Editing a minibinder against a pyridoxamine 5'-phosphate oxidase domain protein

The target is a pyridoxamine 5'-phosphate oxidase N-terminal domain-containing protein from Actinomycetes.

Target sequence: MELPEEVTDVFERTLSCEMTTLSRTGPVTWPMVAMWKPEDSEFVLVTGVALPRKLHNLHRDNRIGLLFSDFTGSGLVNPPQVLVQGRATVPDELLTIEGLEDFWDFIFRRRPSFADEYALDTEQQQQLHPGLVWRIRVTVTPERVWAFRRDGAGTQNLERVA

Starting binder: MKEVNLKELKEKIKKGLDEIRKEDSSEGVKKKIEKLKDVLIEYAKNFLSYVSDPEEKHELVKMVDSIIKFVEKNLNEKNIKKIIFLLNF

The predicted pose of the binder on its target:
């Protein structure tokens, strides 16, 4: 998938997005971290197993939306807001630190204070029920990508960029 | 189960953390941390209960109990923040 550099900059430098999944009663939106994998043109989301409703929603209907609209701490200057519409792949494999090193590195490089404030060390993880520590690595394959940005005349436009 | 406004509990935790940062006395800090612990336990109980499958309630009870034990063993602002992050992440 070919994307404008301005769009991939949003994916690379924005920590969080608004993730939308489909429940039986309608859409549900949650803040999430989406790690962009440019070599695969995919996102990685990491979610805990203690919160199974998100996983149940994606198992039933794998359609997913990711909205990048909060650029706090990104250093971006007037970036486009980006909507990604795609499909989630939810594997059965349960992971902890091993198998998610790239995801934790993605977060801590962008927000170094998160490691000091929020990371659990091995001893702390062992004090908690495993169901709180285990994660599932969800892959999102984009199908449509939209950018909201101003054109040369100053008009805000929605543009499909993939 | 009675519906609880998780947003209100999260705001109480945020306010409680701010009050701890402003507190000058060690006894006042200790008292405010104990109150914040109670709010965090309530948040975790309701958050996990709200989003978990009801048929998995025995595992939910075990998860909440481990959070209580973790907080009791390591009662401080940093470890309370770690639990909130873990539940939201």

All structures and binding effects here are computational predictions, and none comes from an experiment.

The first trial, L86F in the binder's fourth helix, is disfavored by the calculation. Neither the starting design nor this variant is placed reliably on the target, so contacts cannot explain why the aromatic ring does worse than leucine.

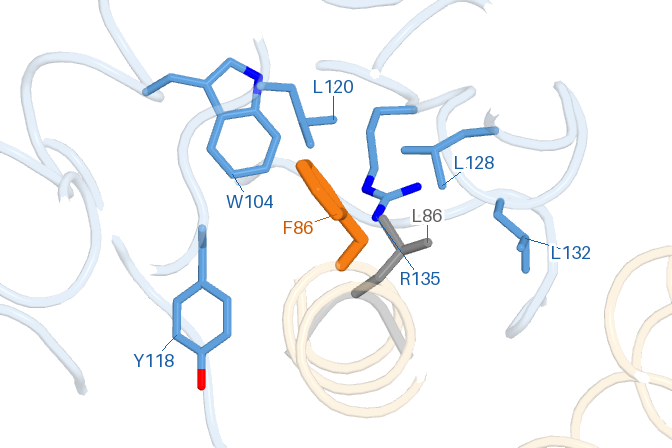
L86F near target W104, Y118, L128 and L132, with the old side chain gray, the new one orange and target residues blue. Throughout, dashed lines are the polar contacts of just the one model drawn; a bond that most other predictions lack is treated as absent in the text.

I83F, in the same helix, gives a poorer predicted binder. It trades a branched side chain for a larger, flat one, and the binding geometry stays uncertain.

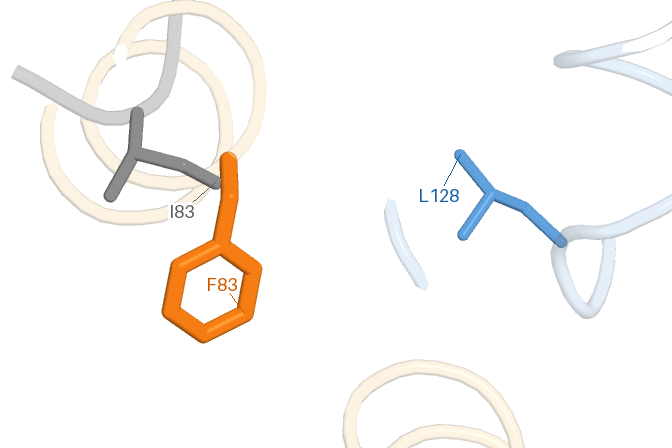
I83F beside target L128.

L48F in the second helix, paired with N74Y in a loop, is predicted to diminish binding. Both add aromatic bulk, but no dependable complex shows what either ring touches.

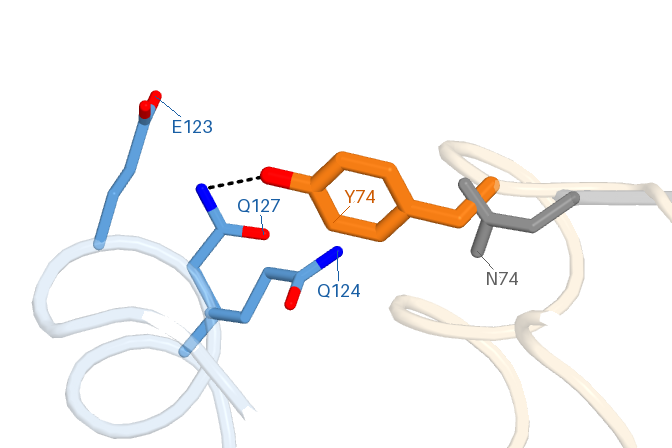
N74Y with target E123, Q124 and Q127.

With K62L in the third helix and K82W in the fourth, predicted affinity is lower. Two positive charges give way to hydrophobic groups. The docking remains unresolved, and the loss cannot be assigned to either edit.

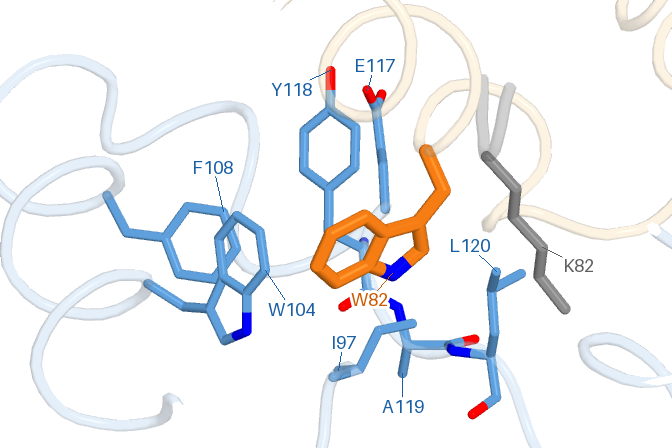
K82W, with the old binder overlaid on the new pose, near target W104, E117, Y118, A119 and L120.

F47V and F70T, in the second and third helices, are predicted to be harmful together. Shrinking two phenylalanines removes hydrophobic surface, which might matter to the fold or the interface, but the complex is too uncertain to say.

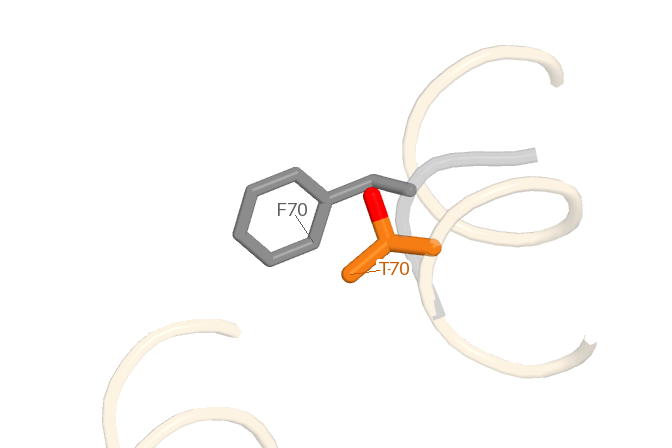
F70T, with the old binder overlaid on the new pose and no target residue close enough to draw.

F47Y with F89Y, at the binder's C-terminus, leaves predicted affinity about the same. This variant does have contacts to read. Y47 grazes target W30 and L51, while Y89 rests against target V33, I107 and F114 and hydrogen-bonds through its backbone to target R135. These bring no clear gain, and the edits are not kept.

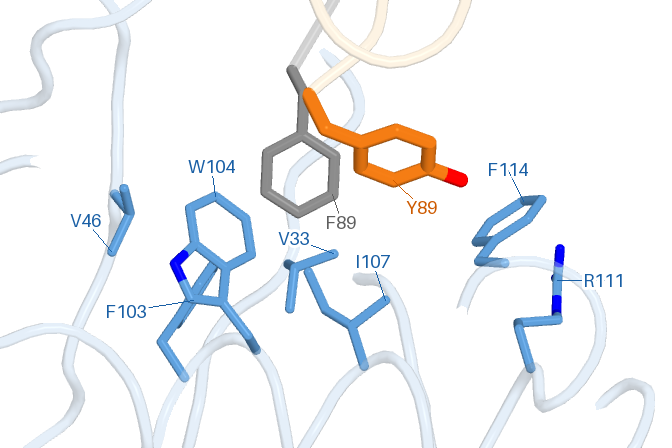
F89Y among target V33, W104, I107 and F114.

Combining S66E in the third helix with L86F is disfavored by the calculation, again without a trustworthy placement. L86F was already unfavorable alone, so this says little about the glutamate.

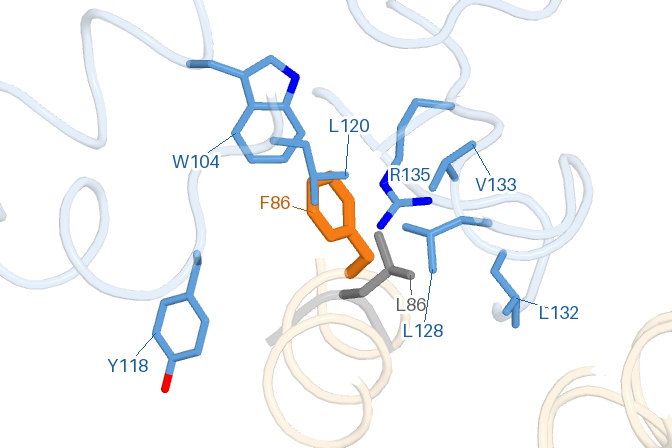
L86F with target W104, Y118, L132, V133 and R135.

D24T in a loop and V71L in the third helix are predicted to be harmless but no help. Neither new side chain keeps a consistent contact with the target. The starting design is still the best design so far.

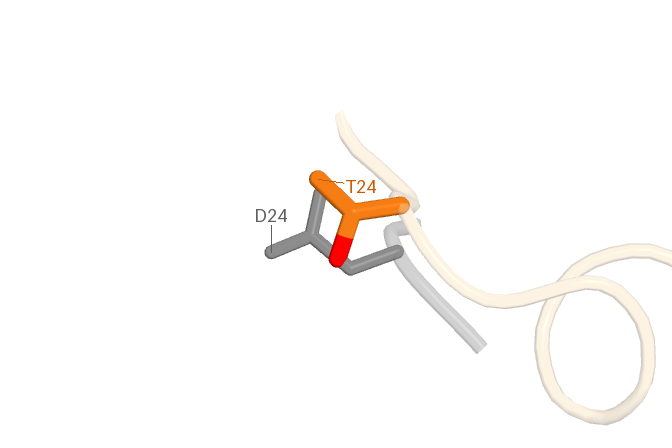
D24T, with the old binder overlaid on the new pose and no target residue near enough to show.

E19K in the first helix, with N79D in the fourth, is predicted to boost binding greatly. The binder now has a defined position, in which D79 hydrogen-bonds to target Q124 and K19 makes no lasting target contact. A carboxylate is a good acceptor for a glutamine amide and may help orient the helix. K19 could also act indirectly, so the credit belongs to the pair. Both edits are carried forward.

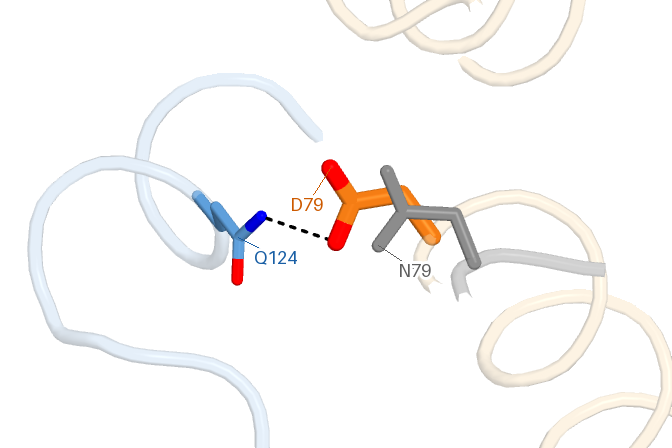
N79D next to target Q124.

When I83F is tried on this new background, predicted affinity is much lower. I83 was nestled against target L128, and with phenylalanine the binder loses its defined position. Given the earlier result for this edit, the site probably suits a compact aliphatic side chain better than a rigid ring.

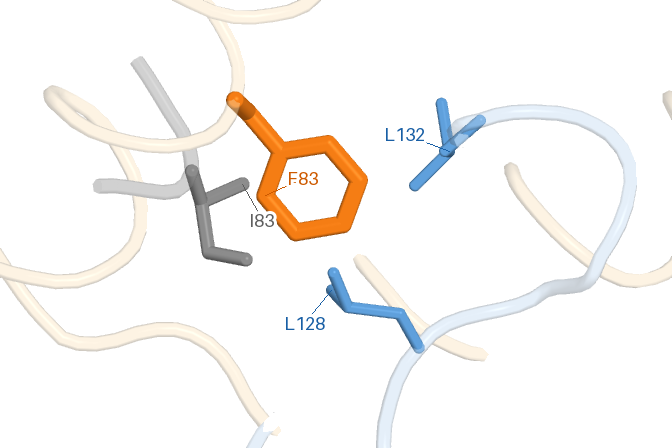
I83F with target L128 and L132.

F85M, in the fourth helix, is predicted to be harmless. F85 touched target F114 and Y118, whereas methionine keeps only Y118. Binder L86 gains a backbone hydrogen bond to target R135, and binder F89 meets target Y118. Meanwhile, binder Y43, K78 and K81 lose contacts with target L51, D116 and Y118, respectively. The changes may roughly cancel, and phenylalanine stays.

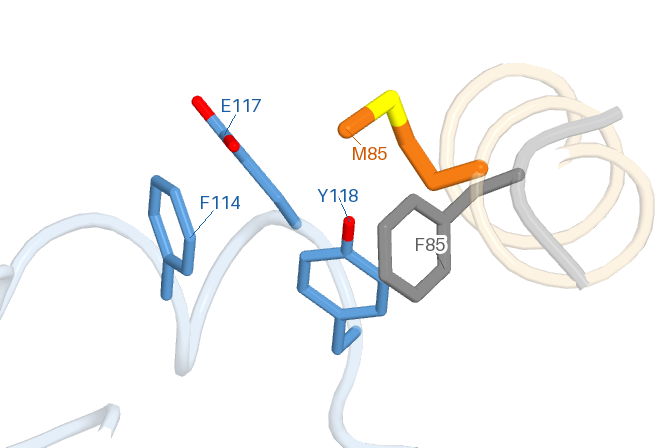
F85M beside target F114, E117 and Y118.

K82G makes a far poorer predicted binder. The lysine lay along target E117, Y118, A119 and L120 and hydrogen-bonded to the A119 backbone. Glycine manages only a backbone-to-backbone hydrogen bond with target E117. The binder shifts, bringing its K78 and K81 against this target segment but pulling its Y43 and Y50 off target L51 and R53. Lysine probably suits the spot because its long stem supplies packing and its tip donates a hydrogen bond. Glycine offers neither and may also weaken the helix.

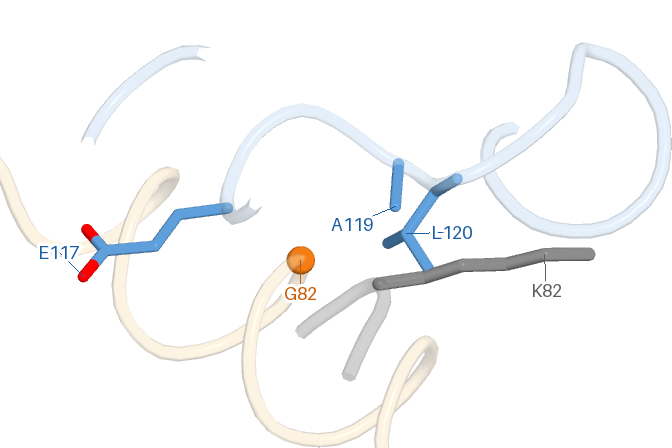
K82G, with the old binder overlaid on the new pose, near target E117, A119 and L120.

The calculation strongly disfavors L87A, in the fourth helix. L87 sat against target L132, and the alanine variant has no reliable placement. A methyl group is likely too short to maintain that hydrophobic contact.

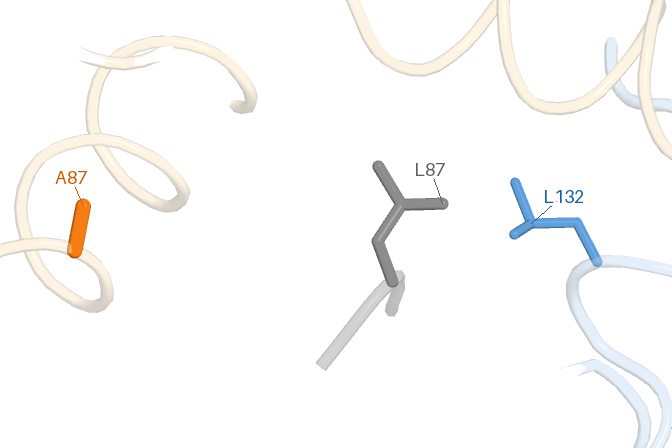
L87A, overlaid on the earlier design's pose, beside target L132.

E72K in the third helix, together with N74R, is predicted to be helpful. Position 72 has no persistent target contact with either residue. N74 hydrogen-bonded to target Q127, whereas R74 forms salt bridges with target D121 and E123 and leans against E123. The binder also moves: its N46 now meets target A50 and P52 and hydrogen-bonds to the A50 backbone, while its Y43 and Y50 leave target L51 and R53. Matching arginine to an acidic patch is a plausible reason for the gain, though neither edit is tested alone. Both join the best design so far.

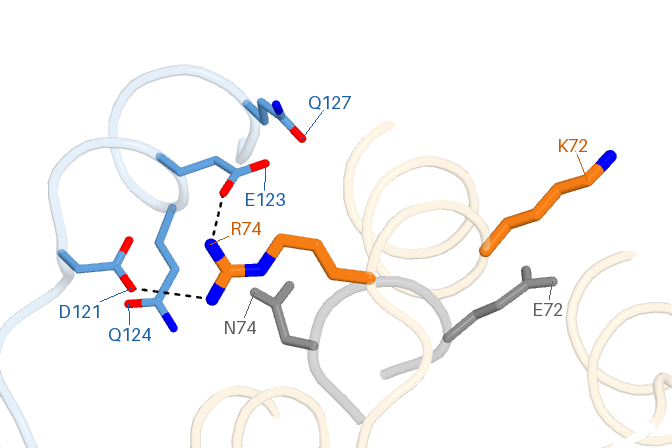
N74R, made together with E72K, near target D121, E123, Q124 and Q127.

N46S in the second helix and E56N in the third are predicted to diminish binding sharply. N46 had the contacts with target A50 and P52 just described, and E56 lay against target L94. With both side chains shortened, the binder no longer docks in a dependable way. Lost reach at either site could be responsible.

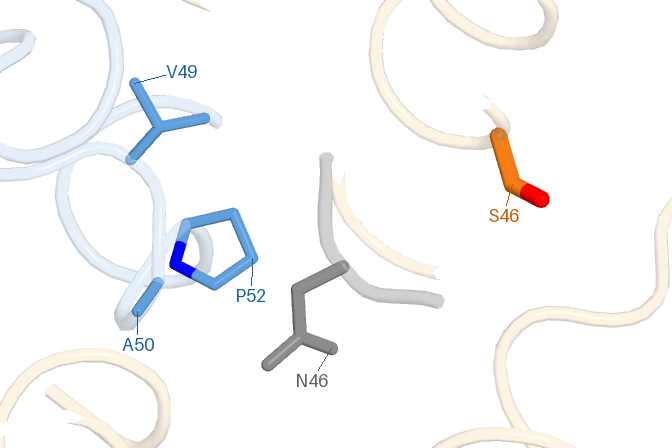
N46S, overlaid on the earlier design's pose, with target V49, A50 and P52.

E56K yields a better predicted binder and is kept. Lysine lies against target L94 just as glutamate did, so that contact alone does not explain the gain. Elsewhere, binder K73 gains a salt bridge with target E123, while binder R74 gives up its packing against that residue. The target carries a net negative charge, so reversing an acidic residue may help through longer-range electrostatics.

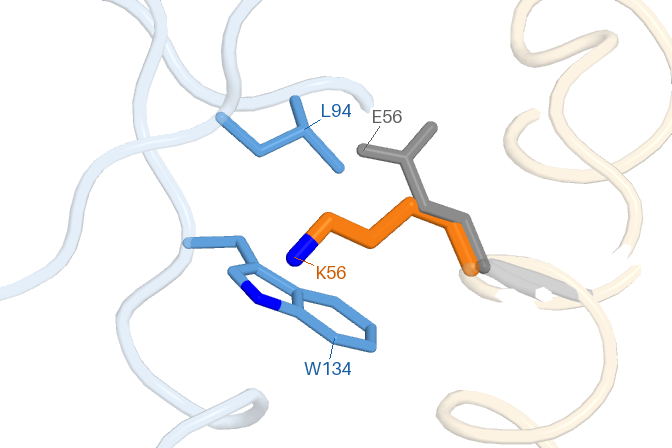
E56K near target L94 and W134.

The best design overall carries E19K, E56K, E72K, N74R and N79D. Its predicted affinity is much higher than that of the starting design, and its interface is modelled with confidence.

Final binder: MKEVNLKELKEKIKKGLDKIRKEDSSEGVKKKIEKLKDVLIEYAKNFLSYVSDPEKKHELVKMVDSIIKFVKKRLNEKDIKKIIFLLNF

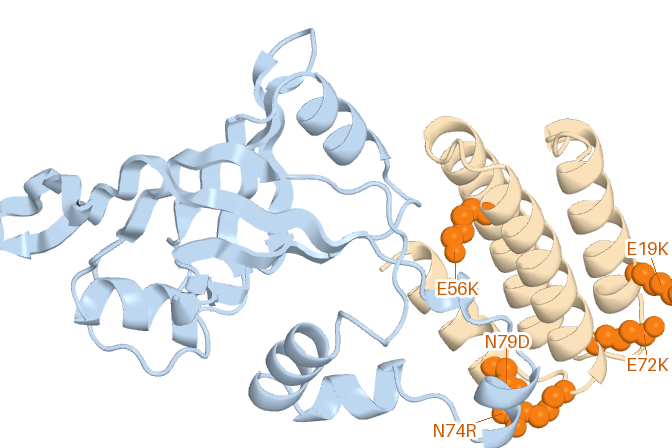
The final complex, with the target pale blue, the binder pale orange and the side chains that differ from the start as orange spheres.

For this target, the predictions favor a hydrophobic center with well-matched polar groups around it. Binder M63, F70, I83, L86 and L87 cover the target patch around L128 and L132. Isoleucine at 83 and leucine at 87 have the clearest support, since enlarging the first or trimming the second carries a large predicted cost. Leucine also beats phenylalanine at 86, although that comparison comes from uncertain complexes. Binder F85 meets target Y118, where methionine serves about as well, and binder F89 meets target W104.

On the second helix, the final model uses aromatic side chains: binder Y43 against target V49 and A50, binder F47 against target V49, L94 and W134, and binder Y50 against target L55, H56, H59 and I136. Their individual contributions are not isolated. Binder N46 supplies an amide to the target A50 backbone, and binder E59 and S66 hydrogen-bond to target H129.

At the edges, the predictions favor long basic side chains: binder K73 and R74 at the target's acidic D121 and E123 patch, binder K82 reaching the target A119 backbone, and binder K56 beside target L94. Binder D79 provides a hydrogen bond to target Q124, though it also sits near the like charge of target D121. The calculations argue against phenylalanine at binder positions 83 and 86, glycine at 82, alanine at 87, and shortening 46 and 56 together.